Designing a minibinder against Kribbella PqqD

How can a small protein grip a surface that mixes greasy side chains, exposed backbone and charged groups? That is the problem posed by this site on PqqD, the pyrroloquinoline quinone biosynthesis peptide chaperone from Kribbella. All structures and outcomes here are computational predictions, and none comes from an assay.

Target sequence: MTAEPEGALSGTATPQIRPRIRRGVRLSHDSVRNTPVVLHPEGVLILNATATAVLELCDGERSLTEITSLLADRYDEVRPEQIRSLLDRLADKQVVEWT

Starting binder, 94 residues: GYHNANKTVKISEGYEFDEDYQEPTYILMTYYSKREVTDEQADEVNKALEGREGVSAHLAGDKEIRFVVDYKYKDEAEEIAKEVVSVVEEILNR

Each variant is made from the best design so far and compared with it. Replacements are always in the binder, and the residues they touch are the target's.

1. The binder's loop residue F17 bonds backbone to backbone with target I46 and rests against L47, A51, L86, R89, L90 and K93. A60 grazes R26 and L39, and D70 forms a salt bridge with R33. Where does the F17E, A60Y, D70W variant stand in predicted binding? Behind the starting design. No reliable pose emerges, possibly because glutamate brings charge into a largely greasy patch.

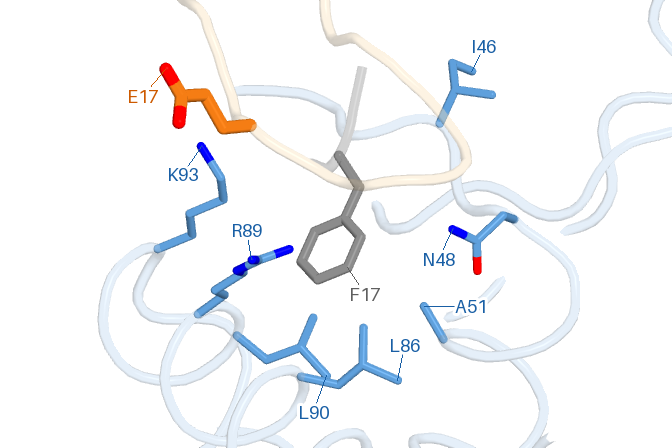
F17E, overlaid on the earlier pose, near target I46, L86 and L90, with the old side chain gray, the new one orange and target residues blue. In every panel, a dashed line is a polar contact in that particular model; the text goes by what most predictions agree on, which may be fewer bonds.

2. The binder's strand residues A60 and V69 make only glancing contact, V69 with target R33. Is A60K with V69T predicted to harm or help the complex? It is very harmful. The binder cannot be placed with confidence, and such slight original contacts do not explain why.

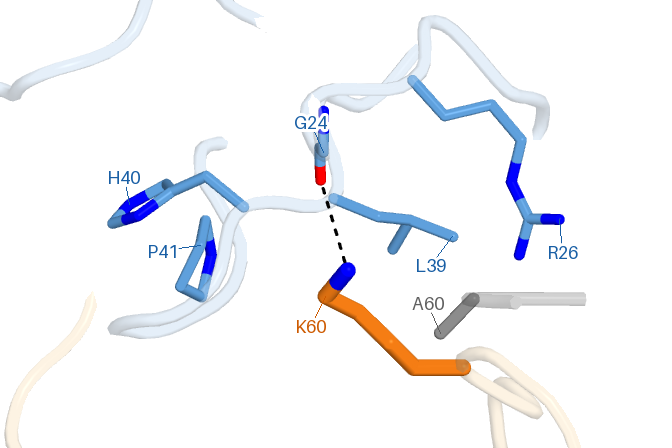
A60K near target R26, L39 and P41.

3. Binder L28, on the second strand, lies against target G43 and V44. Might L28H, with F17Y in the greasy patch and D70W at the salt bridge, be expected to bind more poorly? Yes, much more poorly. The pose is uncertain, and making two nonpolar contacts more polar may contribute.

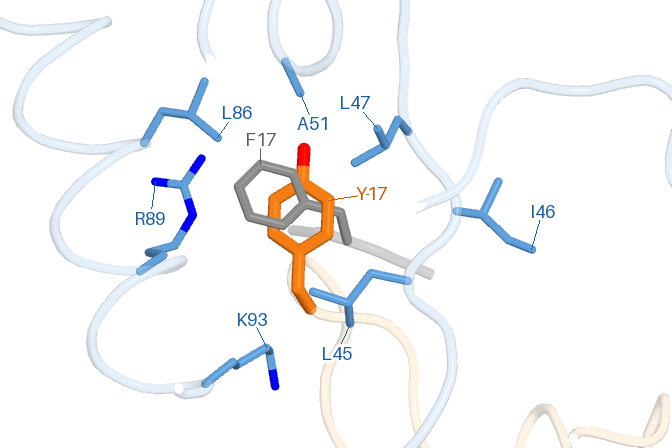
F17Y near target L47, A51 and L86.

4. Binder D18 brushes target N48 and R89, while V68 leans on R33 and V44 and makes a backbone hydrogen bond to R33. What happens to modelled binding with D18A and V68K? It gets much weaker. No dependable pose remains, perhaps because lysine puts a positive charge beside R33.

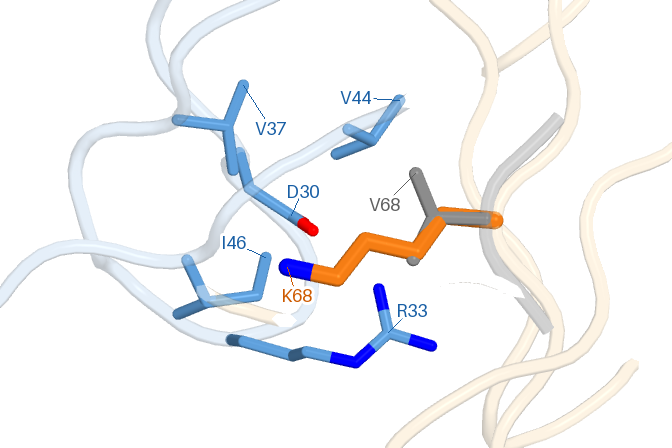
V68K, overlaid on the earlier pose, near target D30, R33 and V44.

5. Binder E13 has no lasting target contact, whereas F17 sits among the target's leucines. Do E13L and F17Y leave predicted binding better or worse? Far worse, with no trustworthy pose. The tyrosine hydroxyl may suit the patch poorly, though E13L could also matter.

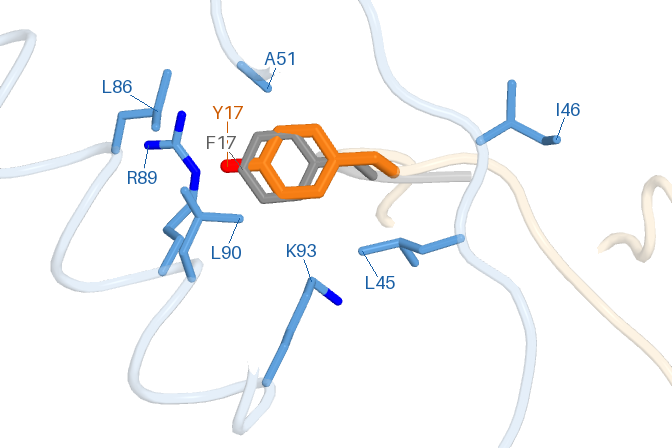
F17Y near target L45, L86 and L90.

6. Binder R66, on the fourth strand, hydrogen-bonds to the backbone of target H40 and G43 and touches V44, while D18 and A60 hardly engage. Do D18G, A60F and R66Y make a weaker binder? No, a far stronger one is predicted, and all three are carried forward. F60 covers L39, H40 and P41. Y66 bonds to the H40 and P41 backbone and lies over G43 and V44. The rings probably bury more surface, outweighing a lost salt bridge between binder D62 and target R26, although no replacement is tested alone.

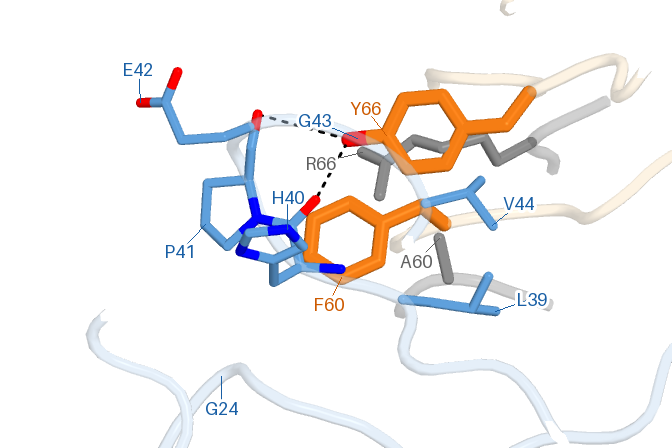
R66Y and A60F near target L39, H40, P41 and V44.

7. Binder H58 hydrogen-bonds to target D30 and touches L39, F17 fills the greasy patch, and L28 meets G43 and V44. Where does F17Y, L28Y, H58N stand in predicted binding? Behind the best design so far. Y28 keeps the same partners, but Y17 loses L47 and A51, and N58 loses D30. Either loss could be responsible.

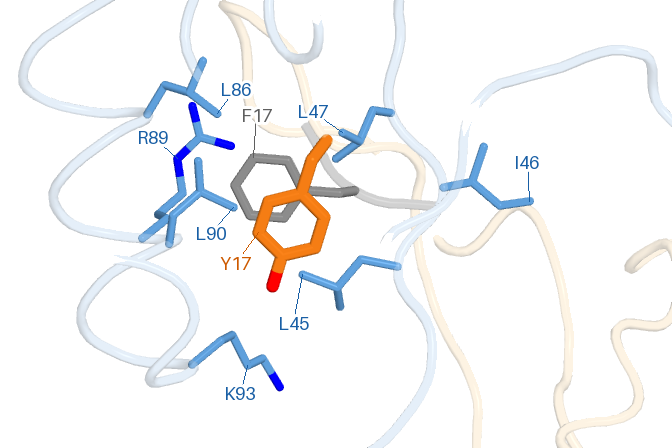
F17Y near target L47, L86 and L90.

8. Binder V68 and D70 both hold target R33, and G18 skims N48 and R89. Are G18R, V68T and D70N predicted to be harmful or helpful? Very harmful. R18 gains a backbone bond to R89, and T68 bonds to D30. However, the salt bridge disappears, as do binder G54's bond to R33 and S56's bonds to D30 and R33. Unravelling this polar network is the likely cost.

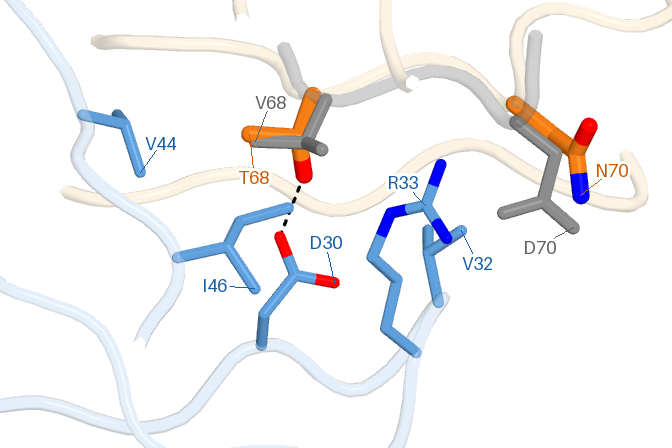
V68T and D70N near target D30, R33 and V44.

9. The binder's F60 and Y66 cover the target around H40, and F17 occupies the greasy patch. Might F17V, F60A and Y66R be expected to bind more poorly? Yes, far more poorly. R66 still bonds to target backbone, but A60 has no steady contact, and V17 misses L47 and A51. Reduced nonpolar coverage probably hurts.

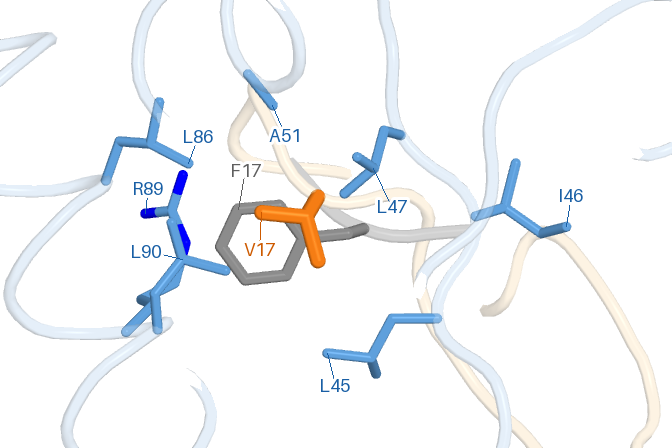
F17V near target L45, L86 and L90.

10. Binder S56, on the third strand, bonds to target D30 and R33, H58 bonds to D30, and F17 lies among the leucines. What happens to modelled binding with F17E, S56T and H58L? It weakens sharply, leaving no credible pose. Glutamate likely suits the patch badly, and leucine cannot supply histidine's hydrogen bond.

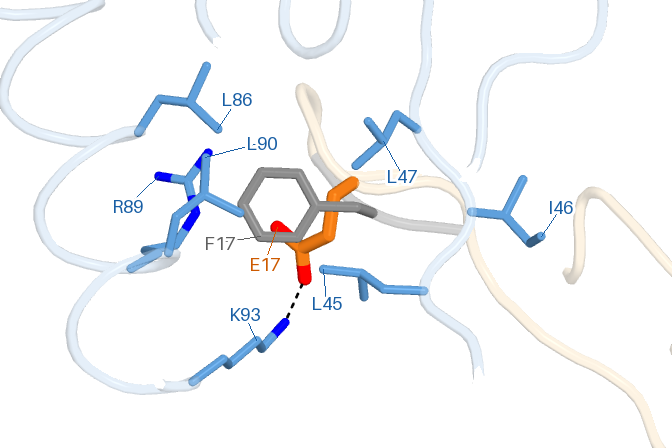
F17E near target L47, L86 and L90.

11. Binder E16 touches target I46, F17 spreads across the greasy patch, and L28 meets G43 and V44. Do E16T, F17I and L28F leave predicted binding better or worse? Better, and all three are kept. T16 rests on L47 and N48, and F28 on V44 and I46. I17 touches L47 and L90 and pairs its backbone with both I46 and N48, while binder G18 and E19 also engage N48. A more closely seated loop may explain the gain.

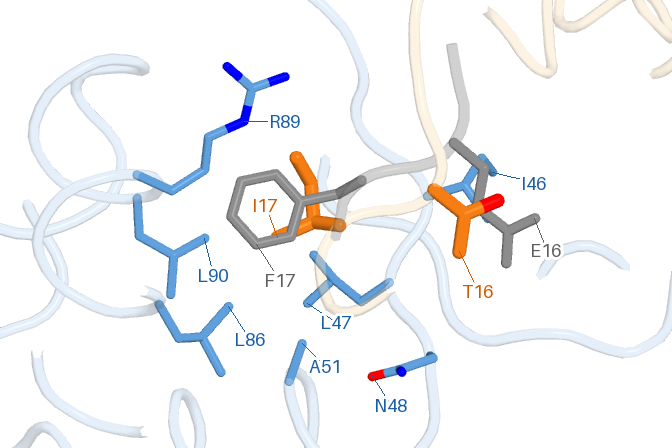
F17I and E16T near target I46, L47, N48 and L90.

12. Binder I17 contacts target L47 and L90, S56 bonds to D30 and R33, and Y66 covers L39, H40, G43 and V44. Do I17K, S56N and Y66H make a weaker binder? Yes, a much weaker one is predicted. No pose is convincing, and lysine's charge among the leucines is one plausible cause.

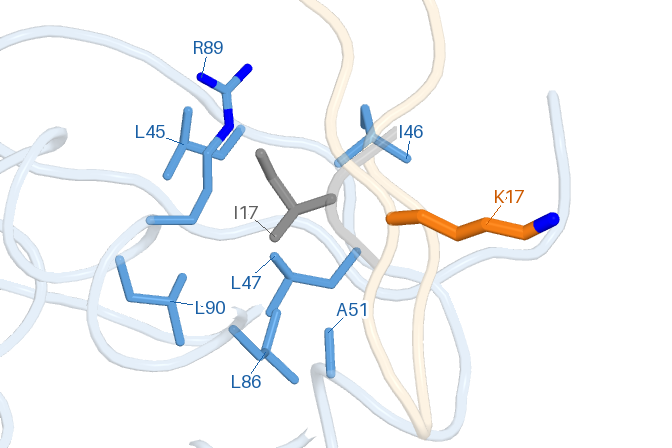
I17K, overlaid on the earlier pose, near target L47, L86 and L90.

13. Binder F28 lies on target V44 and I46, with F60 and Y66 around H40. Where does F28M, F60Y, Y66Q stand in predicted binding? About level with the best design so far, which stays. M28 touches G43 and V44, Y60 retains the ring's contacts and bonds to the G24 backbone, and Q66 bonds to the H40 and V44 backbone. Position 66 apparently need not be aromatic in this combination.

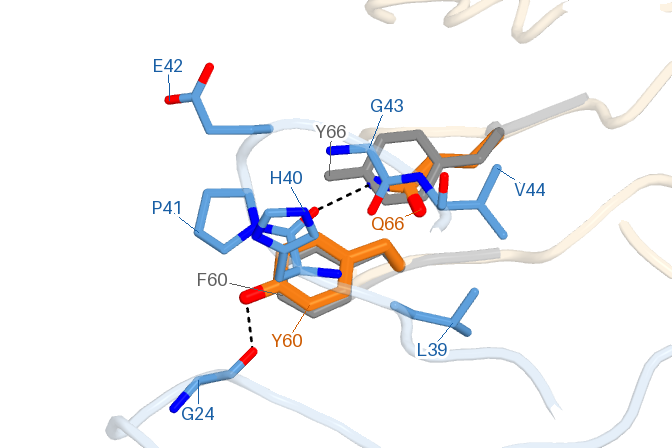
Y66Q and F60Y near target G24, H40 and V44.

14. Binder T16 touches target L47 and N48, and D70 pairs with R33. Are T16I and D70W predicted to be harmful or helpful? Roughly neutral, so neither is kept. I16 adds I46, and W70 lies against R33 and I46. The new packing may offset the loss of the salt bridge and of binder H58's bond to D30.

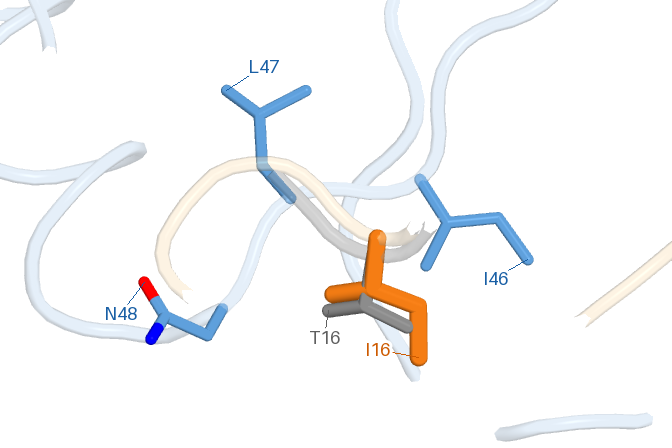
T16I near target I46, L47 and N48.

15. Binder V55 just grazes target V32 and R33, beside D70's salt bridge. Might V55F with D70E be expected to bind more poorly? Yes, poorer binding is expected. F55 remains marginal and E70 keeps the bridge, so the contacts offer no explanation.

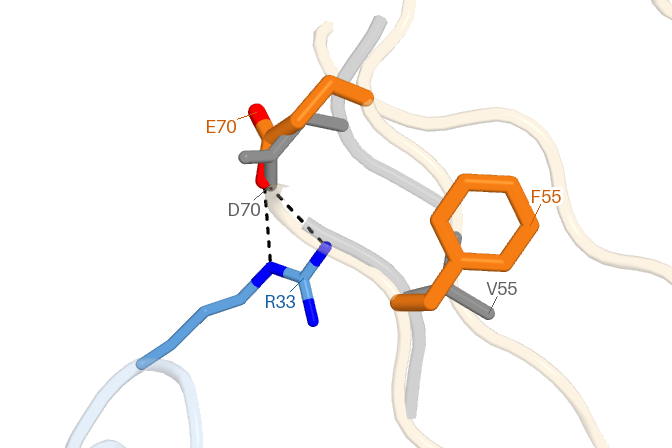
V55F and D70E near target R33.

16. Binder F28 rests on target V44 and I46, and E64, on the fourth strand, scarcely reaches P41. What happens to modelled binding with F28A and E64R? It improves, and both are carried forward. A28 only brushes V44, while R64 hydrogen-bonds to the P41 backbone. Arginine's reach and donor groups may help, and bulk at 28 seems dispensable here.

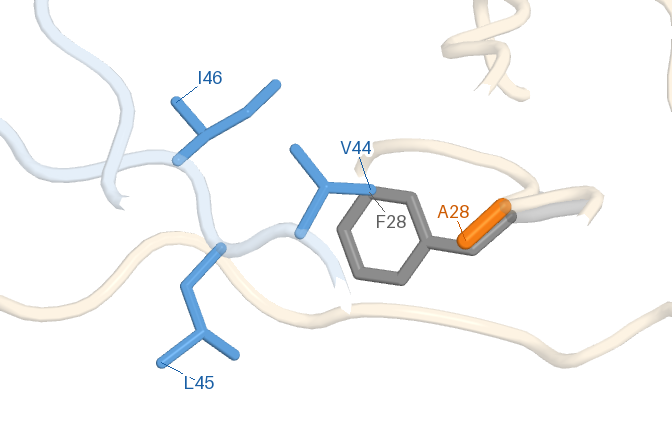
F28A near target V44, L45 and I46.

17. Binder T16 touches target I46, L47 and N48, E19 bonds to N48 and R89, and F60 covers L39, H40 and P41. Do T16R, E19K and F60R leave predicted binding better or worse? Far worse. R60 adds bonds to G24 and R26, but R16 and K19 both lose N48, and binder H58 loses D30. Those losses, plus positive charge near target R26 and R89, may be to blame.

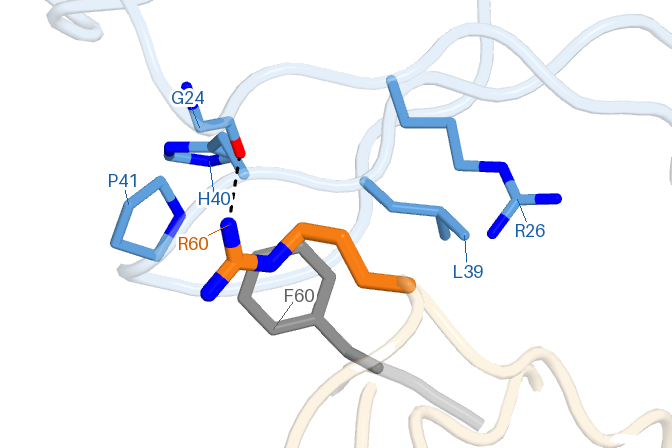
F60R near target G24, R26 and L39.

18. Binder F60 reaches target L39, H40 and P41, F67 grazes V44, and V68 nestles against R33, V44 and I46. Do F60L, F67L and V68A make a weaker binder? Yes, a weaker one is predicted. L67 stays peripheral, L60 loses P41, and A68 has only a backbone bond to R33. Binder H58 again loses D30. The smaller side chains probably fill the interface less well.

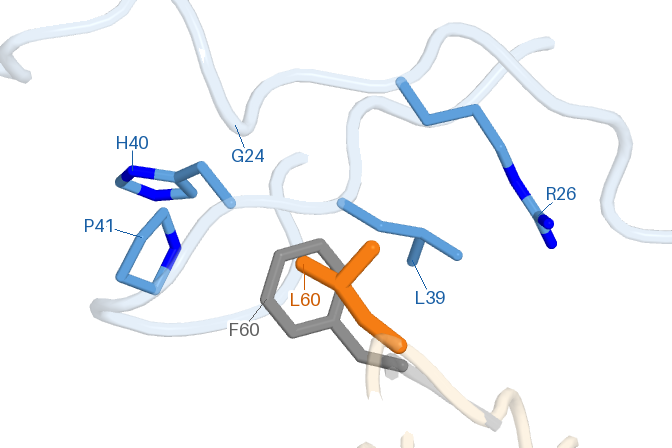
F60L near target L39, H40 and P41.

The best design overall is variant 16, carrying E16T, F17I, D18G, L28A, A60F, E64R and R66Y. It is predicted to bind far better than the starting design, with a confidently modelled interface.

Final sequence: GYHNANKTVKISEGYTIGEDYQEPTYIAMTYYSKREVTDEQADEVNKALEGREGVSAHLFGDKRIYFVVDYKYKDEAEEIAKEVVSVVEEILNR

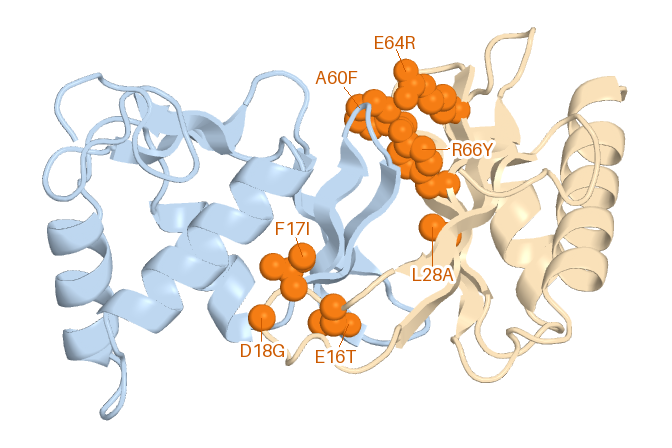
The final complex, with the target pale blue, the binder pale orange and side chains that differ from the start as orange spheres.

What does this target want from a binder? The predictions favor a loop at binder positions 16 to 19 that hugs target I46 to N48, with a nonpolar side chain such as isoleucine at 17 facing L47, A51 and L90. Binder Y26 adds bonds to the V44 and I46 backbone. They also favor an aromatic ring at 60 over target L39 to P41, and hydrogen-bond donors for the nearby backbone, such as arginine at 64 and tyrosine or glutamine at 66. Around target D30 and R33, they favor keeping binder S56, H58 and V68, with aspartate at 70, although tryptophan there is tolerated in one combination. Position 28 can be small.

The predictions disfavor variants with charge or tyrosine at 17, positive charge at 60, or a polar or smaller residue at 68. Because replacements always come in groups, these preferences are inferences about each position.